# Nanobody substitutions at a strand of a Pseudomonas DUF7693 protein

The binder covers an exposed beta strand of a DUF7693 domain-containing protein from Pseudomonas, along with the loop leading into that strand and parts of the nearby helices. It is a nanobody (VHH) of 125 residues. All structures and binding outcomes described here are computed predictions, not measurements.

Target sequence: MSEQMPLSAREVYQVLKDVAQGVRQLVVLSVCKTDLLTIRAEIDGWQLTLRNEEGSPLCCEYCMAPDGREGSLQHWHRCGTDPAAFLSGWEHSQLERALKNL

Starting binder sequence: QVQLVESGGGLVQAGGSLRLSCAASGFTVSNYNMAWFRRAPGKEREFVAAILSISGRTYYADSVKGRFTISRDHAKNTVSLQMNSLRPEDTAVYYCAAHNLDIIPLHNEDQFDYWGQGTRVTVSA

Predicted structure:
């Protein structure tokens, strides 16, 4: 297991930003629709767990970078904010709209 | 008008190989996310392989990893599925599909924009 620094919220934000701007593509691997819309996704080798429930902002609960570094919402909240909070209003809208009908 | 036409299906013995081809018209293959799905007798359609438009990254169902290879050819405007080490459980109608958006729903084929008519692959024991 790697002894690397934990994955930062800003690093994950940049990946999400690139999807919102059409520079990267997001592959949806699975969706759980029981009580939360939880999406397992991959972006250029980044593995993400996203939550996109109606009435709440898009949230990234977990991410693993291609190099094996991991981050979670619980960790990011202690260090500042989650990755999605860095997104502009427009970037949020782009991602939430695209993920809403999964 | 967008059209996808699959070819290359047929009967093959277990352990054999086939190469499926999907010819696209009405759009440039490399500008779309391309995928193969299959439907076995009595089963629902399932994901097989995909190749993404921007990155060229490929994705495979666990059941075909290491045996199948998806590729695309800009000059011929086609996407192909090389199927090696075929097994009887690979018997299915194989469908080519295309999706133009940056969110690619491999989990739910209902959201792919365009579909071919399918080509039948039968793998005998």
């Amino acid at each position: 297991m790697s002894e690397q620094m934990p994955l930062s919220a800003r690093e994950v934000y940049q990946v999400l930003k690139d999807v919102a701007q059409g520079v990267r593509q997001l592959v949806v691997l699975s969706v759980c629709k029981t009580d939360l819309l939880t999406i397992r996704a991959e972006i250029d080798g980044w593995q993400l767990t996203l939550r996109n429930e109606e009435g709440s902002p898009l949230c990234c609960e977990y991410c693993m970078a291609p190099d094996g570094r991991e981050g979670s919402l619980q960790h990011w909240h202690r260090c500042g904010t989650d990755p999605a909070a860095f997104l502009s209003g427009w970037e949020h809208s782009q991602l939430e709209r695209a993920l809403k009908n999964l | 008008q967008v059209q996808l036409v699959e070819s290359g299906g047929g009967l093959v013995q277990a352990g054999g190989s086939l190469r499926l081809s999907c010819a696209a018209s009405g759009f440039t293959v490399s500008n779309y996310n391309m995928a193969w799905f299959r439907r076995a007798p009595g089963k629902e359609r399932e994901f097989v392989a995909a190749i993404l438009s921007i990155s060229g990254r490929t994705y495979y169902a666990d059941s075909v990893k290491g045996r199948f290879t998806i590729s695309r050819d800009h000059a011929k405007n086609t996407v192909s599925l090389q199927m090696n080490s075929l097994r009887p459980e690979d018997t299915a109608v194989y469908y080519c599909a295309a999706h133009n958006l940056d969110i690619i729903p491999l989990h739910n084929e209902d959201q792919f924009d365009y579909w071919g008519q399918g080509t039948r692959v039968t793998v005998s024991a």

Residues are numbered sequentially along each chain, not by an antibody scheme. In the starting design, CDR3 residues D102, I104 and L106 form backbone hydrogen bonds with target L26 and V28. Binder N33 in CDR1 and S53 and I54 in CDR2 hydrogen-bond to target Q25, while binder R57 and Y59 meet target D44 and E42, respectively. Each mutant is made from and compared with the template, the best design so far.

## CDR3 along the target strand

In the computational screen, D102->V with I104->V is predicted to strengthen binding. Both positions keep their backbone bonds to the strand and stop packing against target Q25. Binder V102 now rests on target V19 and G22, while V104 stays against target V27. Elsewhere, binder L101 gains a backbone hydrogen bond to target Q25 and P105 reaches target L102, but L106 loses its bond to target V28 and H107 leaves target V28 and V31. Valine plausibly suits the nonpolar patch at V19 better than a charged aspartate does, although neither substitution can be credited alone. This mutant becomes the template.

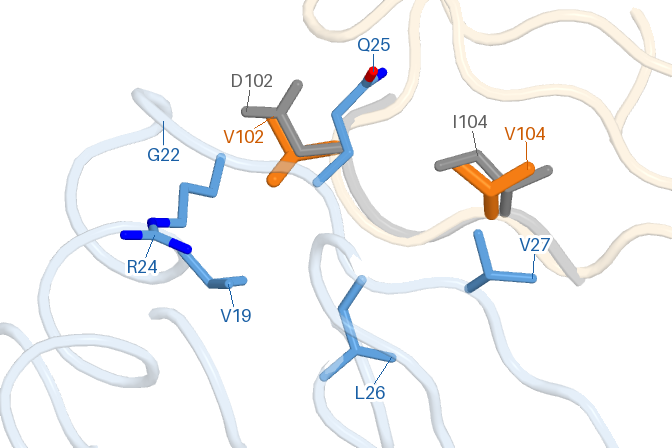
Close-up of D102->V and I104->V with target V19, G22 and R24 to V27, showing old side chains in gray, new ones in orange and target residues in blue. These views use one predicted model apiece and draw its polar contacts as dashes; only those that persist from model to model count as bonds in the text.

The binder bearing R57->N in CDR2 and V104->I is predicted to hold the target far less well than the template. Arginine lies against target D44, whereas the shorter, neutral asparagine hardly reaches it. Isoleucine restores contact with target Q25, and binder L106 regains its bond to target V28. Losing a positive charge beside an aspartate is a likely cost, but the isoleucine may also contribute. Neither substitution is kept.

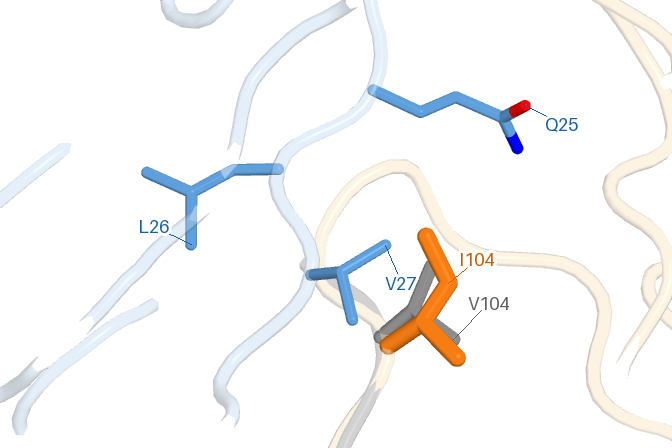
Close-up of V104->I with target Q25, L26 and V27.

## CDR3 outside the contact surface

Against this target, the D110->N mutant is modelled as about as good a binder as the template. Neither residue makes a lasting target contact, which suggests that this charge matters little. The template retains D110.

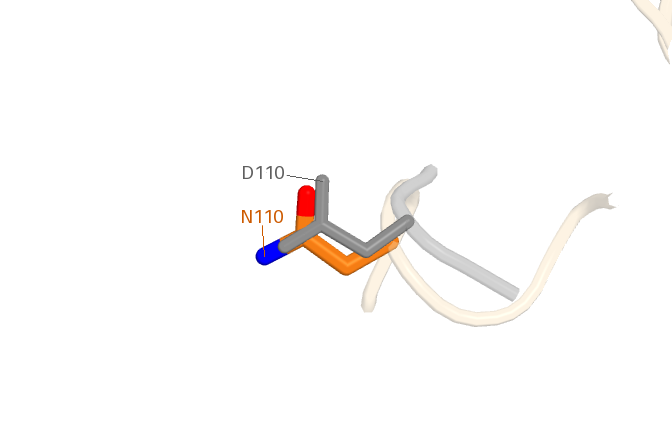
Close-up of D110->N, with no target residue near enough to be drawn.

N100->D in the binder is predicted to weaken binding. Position 100 has no stable target contact in either form. Binder P105 leaves target L102, while L106 and H107 recover their starting contacts with the strand, so the contacts do not explain the decline. The added charge may act through the shape of the loop. N100 stays.

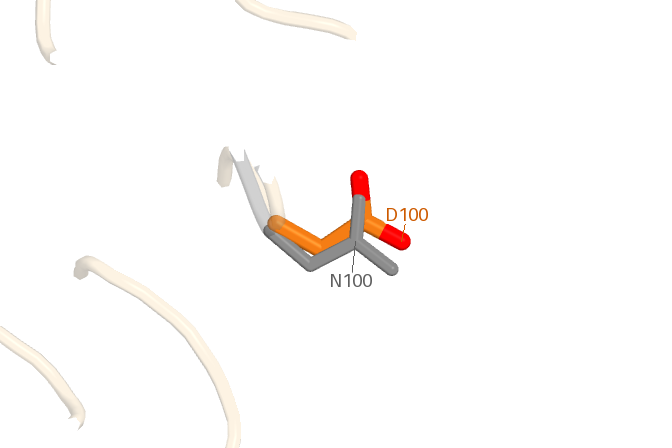
Close-up of N100->D, with no target residue near enough to be drawn.

## The loops around target Q25

With L52->Y in CDR2 and L101->N in CDR3 in place, predicted binding falls sharply. In the template, L52 lies against target Q25 and V27, and L101 makes a backbone hydrogen bond to Q25. The mutant cannot be placed reliably on the target, so its contacts are unknown. The larger ring, the polar asparagine or their combination could be responsible, and both are discarded.

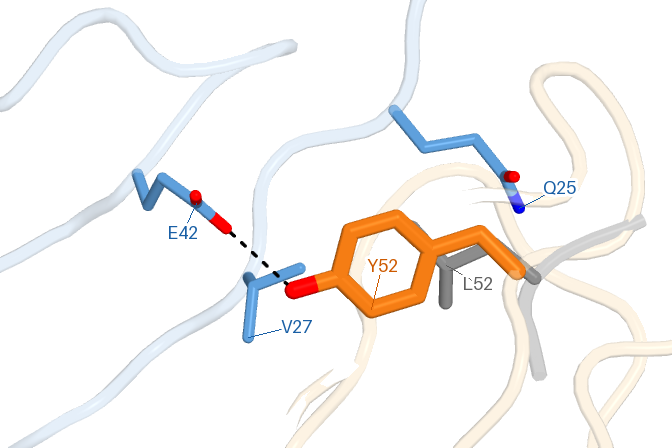
Close-up of L52->Y with target Q25, V27 and E42.

The mutant carrying S53->Q and V104->T is expected to bind less strongly. The serine's hydrogen bond to target Q25 gives way to a backbone one. Threonine preserves the pairing with target L26 and V28 but loses valine's contact with target V27, while binder I103 gains contact with target V19. Exchanging a methyl group for a hydroxyl probably suits the nonpolar V27 poorly, although the two substitutions are not separated here. The template is unchanged.

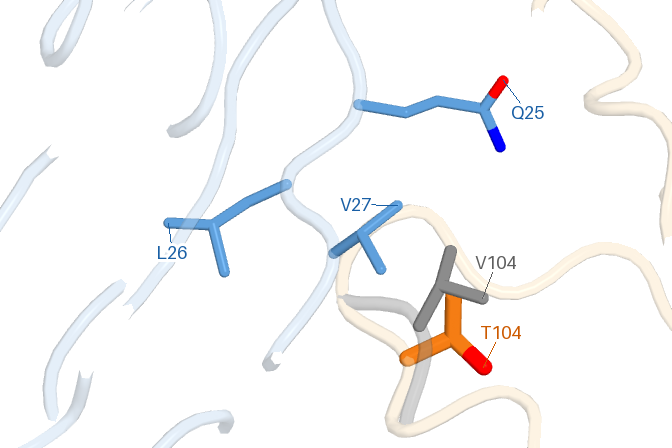
Close-up of V104->T with target Q25, L26 and V27.

In the screen, I54->V is predicted to weaken binding. The smaller residue keeps both the backbone hydrogen bond and the packing at target Q25. Further away, binder V102 loses target G22 and P105 loses target L102, while H107 gains target V28. Isoleucine's extra carbon may help seat the neighbouring loops, but its own contacts offer no explanation. I54 is retained.

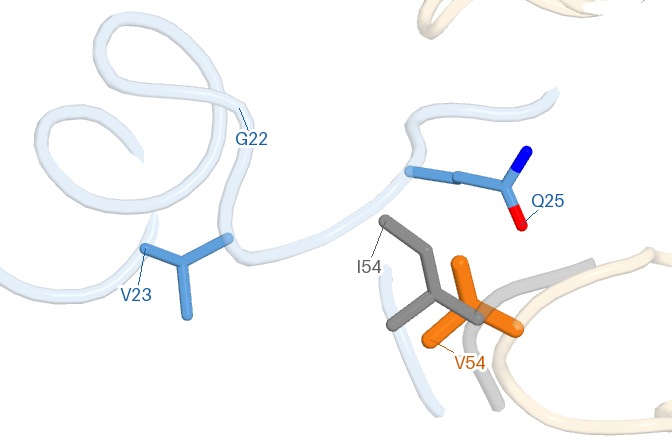
Close-up of I54->V with target G22, V23 and Q25.

The binder bearing I54->V and Y59->G is predicted to stick far less well than the template, and no dependable bound arrangement emerges. Glycine removes a CDR2 side chain that lies across target V27 and E42 and hydrogen-bonds to E42. Because I54->V alone costs less, the further decline probably reflects the missing tyrosine or the looser backbone that glycine allows. Neither change is carried forward.

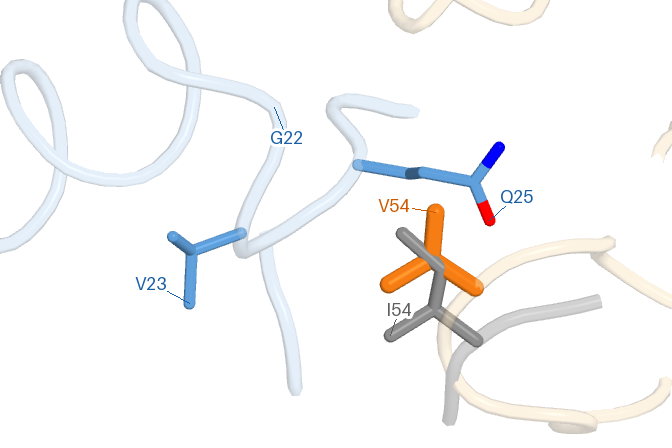
Close-up of I54->V beside target G22, V23 and Q25.

Toward the target, the V102->W mutant is computed to be a worse binder than the template. Tryptophan keeps the backbone bond to target L26 but loses valine's contacts with target V19 and G22. Binder L106 and H107 regain their strand contacts as P105 leaves target L102. The patch appears to suit a compact nonpolar group better than a broad ring, and V102 stays.

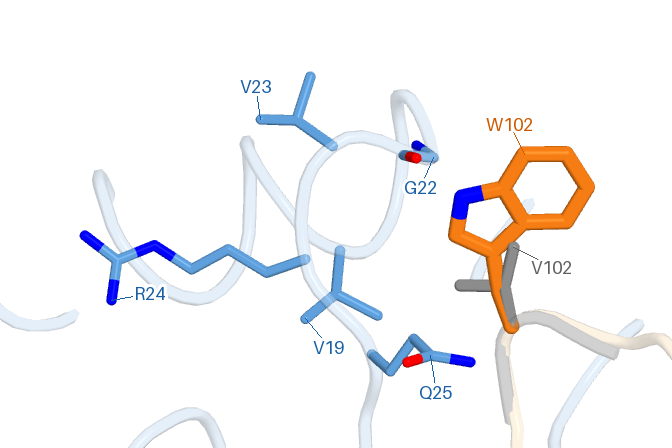
Close-up of V102->W with target V19 and G22 to Q25.

N33->Y with I54->L in the binder is predicted to weaken binding greatly. Both original residues hydrogen-bond to target Q25, and the mutant's position on the target is too uncertain to assign contacts. A bulky ring and a differently branched side chain may disturb the fit around that glutamine, but their shares cannot be separated. Both are dropped.

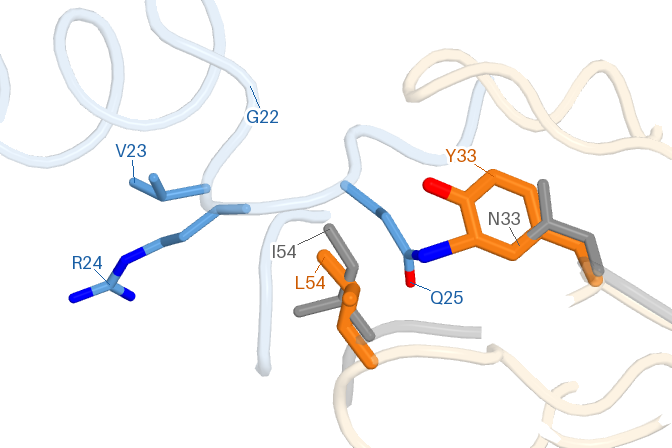
Close-up of N33->Y and I54->L with target G22, V23, R24 and Q25.

With L101->G in place, predicted binding rises. The backbone hydrogen bond to target Q25 survives, and the leucine side chain has no steady target contact to lose. Binder V104 now touches target Q25, L106 bonds to the backbone of target V28, and H107 rests against V28, while P105 leaves target L102. Glycine's backbone freedom may let CDR3 settle along the strand while V102 keeps its patch. This mutant becomes the template.

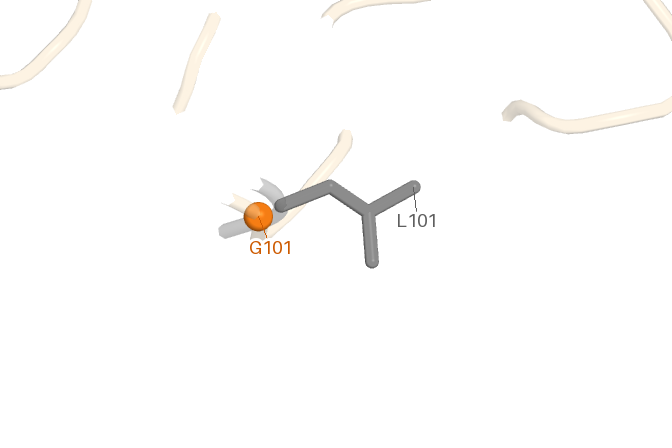
Close-up of L101->G, with no target residue near enough to be drawn.

The G101->H mutant is expected to bind less strongly. The backbone bond to target Q25 persists, but binder V104 loses Q25 and H107 loses target V28 and V31, while P105 returns to target L102. This partial reversal supports the inference that a sizeable side chain here hinders the fit of the loop. G101 is kept.

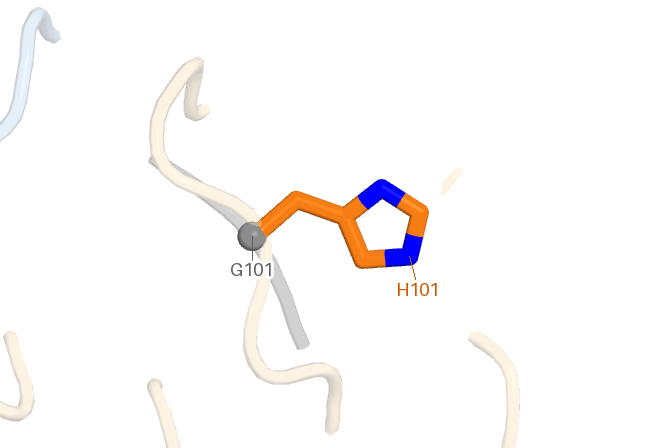
Close-up of G101->H, with no target residue near enough to be drawn.

## The far end of CDR3

In the screen, H107->W is predicted to weaken binding. Tryptophan touches the same target residues as histidine: V28, V31 and L102. However, binder L106 loses its backbone bond to V28, V102 shifts from target V19 to Q25, and V104 loses Q25. The larger ring seems to fit only by displacing the rest of the loop. H107 remains.

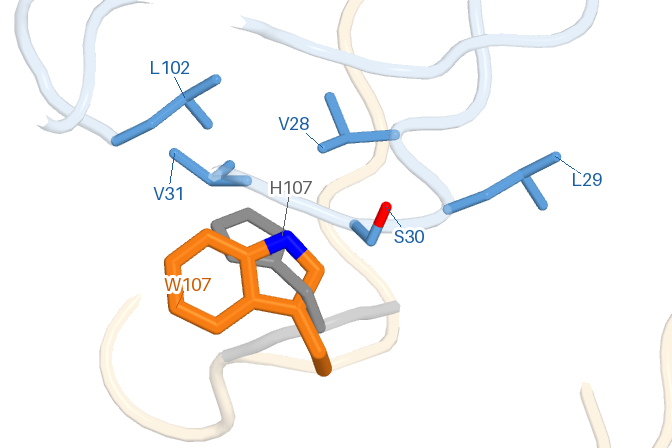
Close-up of H107->W with target V28 to V31 and L102.

The binder bearing D110->N, now alongside G101, is predicted to hold the target about as well as the template. Position 110 again makes no persistent target contact, and the substitution is not adopted.

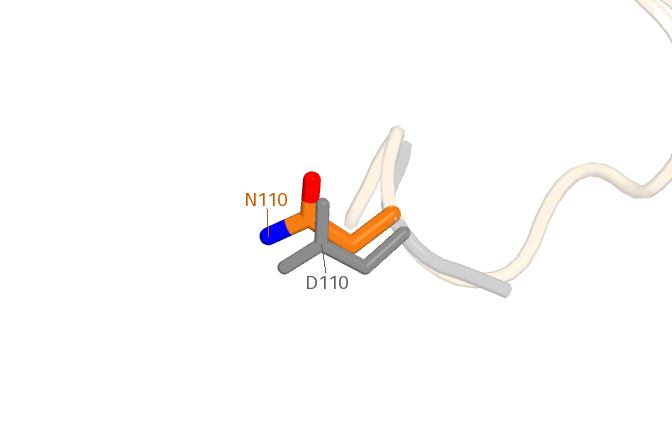
Close-up of D110->N, with no target residue close enough to appear.

## CDR2 and CDR3 around the strand

Against the target, the S53->Y mutant is modelled as roughly as good a binder as the template. Tyrosine replaces serine's hydrogen bond to target Q25 with a backbone one and also leans against that glutamine. The added packing may offset the altered bond. The template keeps S53.

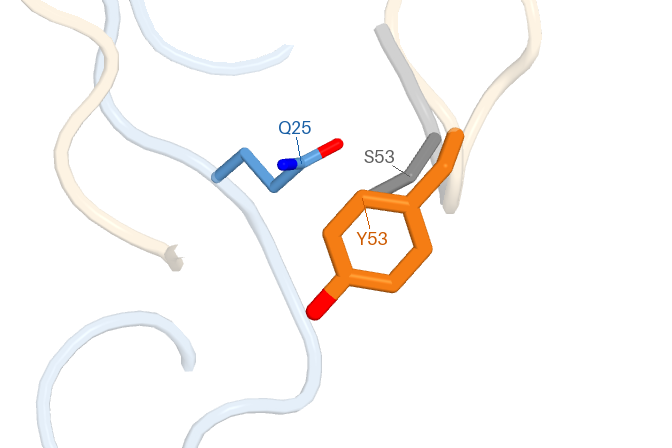
Close-up of S53->Y with target Q25.

H107->L in the binder is predicted to weaken binding. Leucine lies against target L29 and S30 instead of V28, V31 and L102. Binder I103 also loses target L99, V102 trades target V19 for Q25, and V104 loses Q25. Together with the tryptophan result, this suggests that the site suits histidine's small, polar ring better than a more hydrophobic group. H107 is retained.

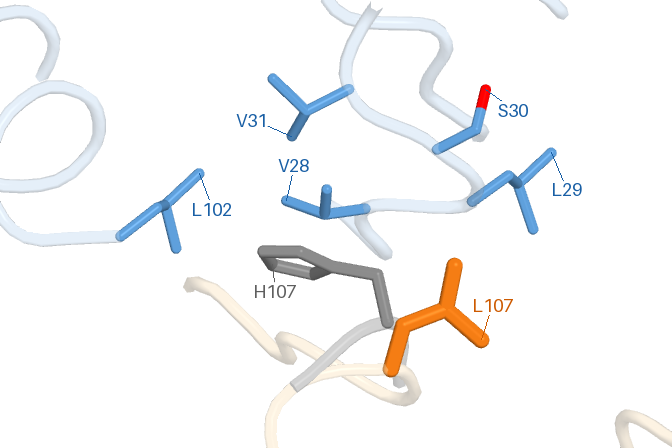
Close-up of H107->L with target V28 to V31 and L102.

With L52->Y in place, predicted binding stays about level. Tyrosine keeps leucine's contact with target V27 but not Q25, and binder Y59 moves from target V27 and E42 to L29, giving up its hydrogen bond. CDR2 thus appears to have an alternative way to pack. This tolerance points to L101->N, or the combination, as the problem in the earlier double mutant, although the templates differ. L52 stays.

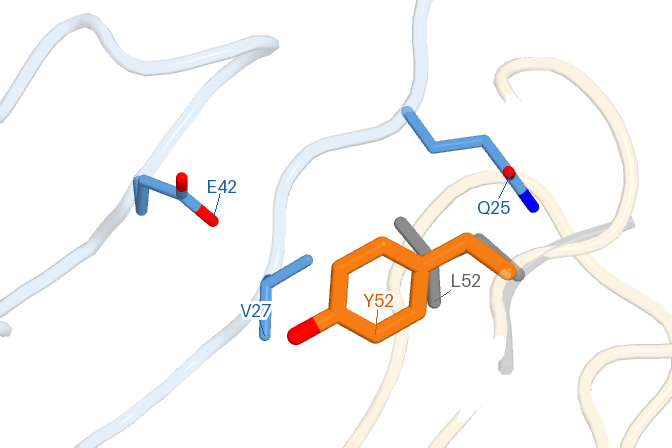
Close-up of L52->Y with target Q25, V27 and E42.

## The whole interface

The best design carries L101->G, D102->V and I104->V. It is predicted to bind far better than the starting design, and its interface is modelled with confidence.

Final binder sequence: QVQLVESGGGLVQAGGSLRLSCAASGFTVSNYNMAWFRRAPGKEREFVAAILSISGRTYYADSVKGRFTISRDHAKNTVSLQMNSLRPEDTAVYYCAAHNGVIVPLHNEDQFDYWGQGTRVTVSA

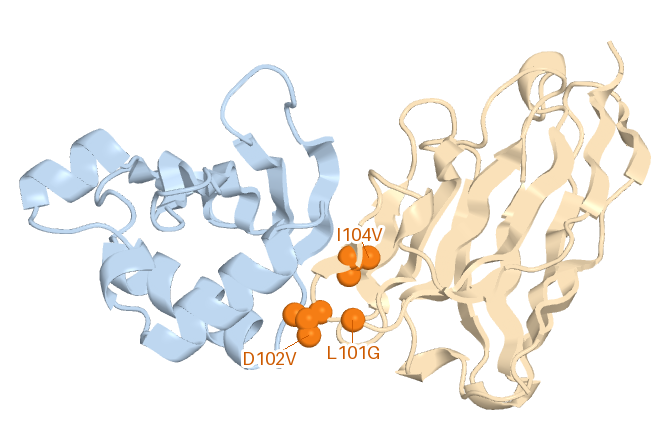
The whole final complex, with the target in pale blue, the binder in pale orange and the side chains that differ from the start as orange spheres.

The predictions favor a CDR3 whose backbone pairs with target L26 and V28 through binder positions 102, 104 and 106. The preferred loop has glycine at 101, compact nonpolar valines at 102 and 104, and histidine at 107. Around target Q25, they favor keeping binder N33 and I54, while positions 52 and 53 each tolerate tyrosine. Binder R57, which forms a salt bridge with target D44 in the final design, and Y59, beside target V27 and E42, complete the interface. The evidence for positions 33, 57, 59 and 104 comes only from paired substitutions.

The predictions disfavor leucine or histidine at binder position 101, tryptophan at 102, tryptophan or leucine at 107, valine at 54 and aspartate at 100. Overall, they favor side chains that let CDR3 lie closely along the strand over those that add bulk.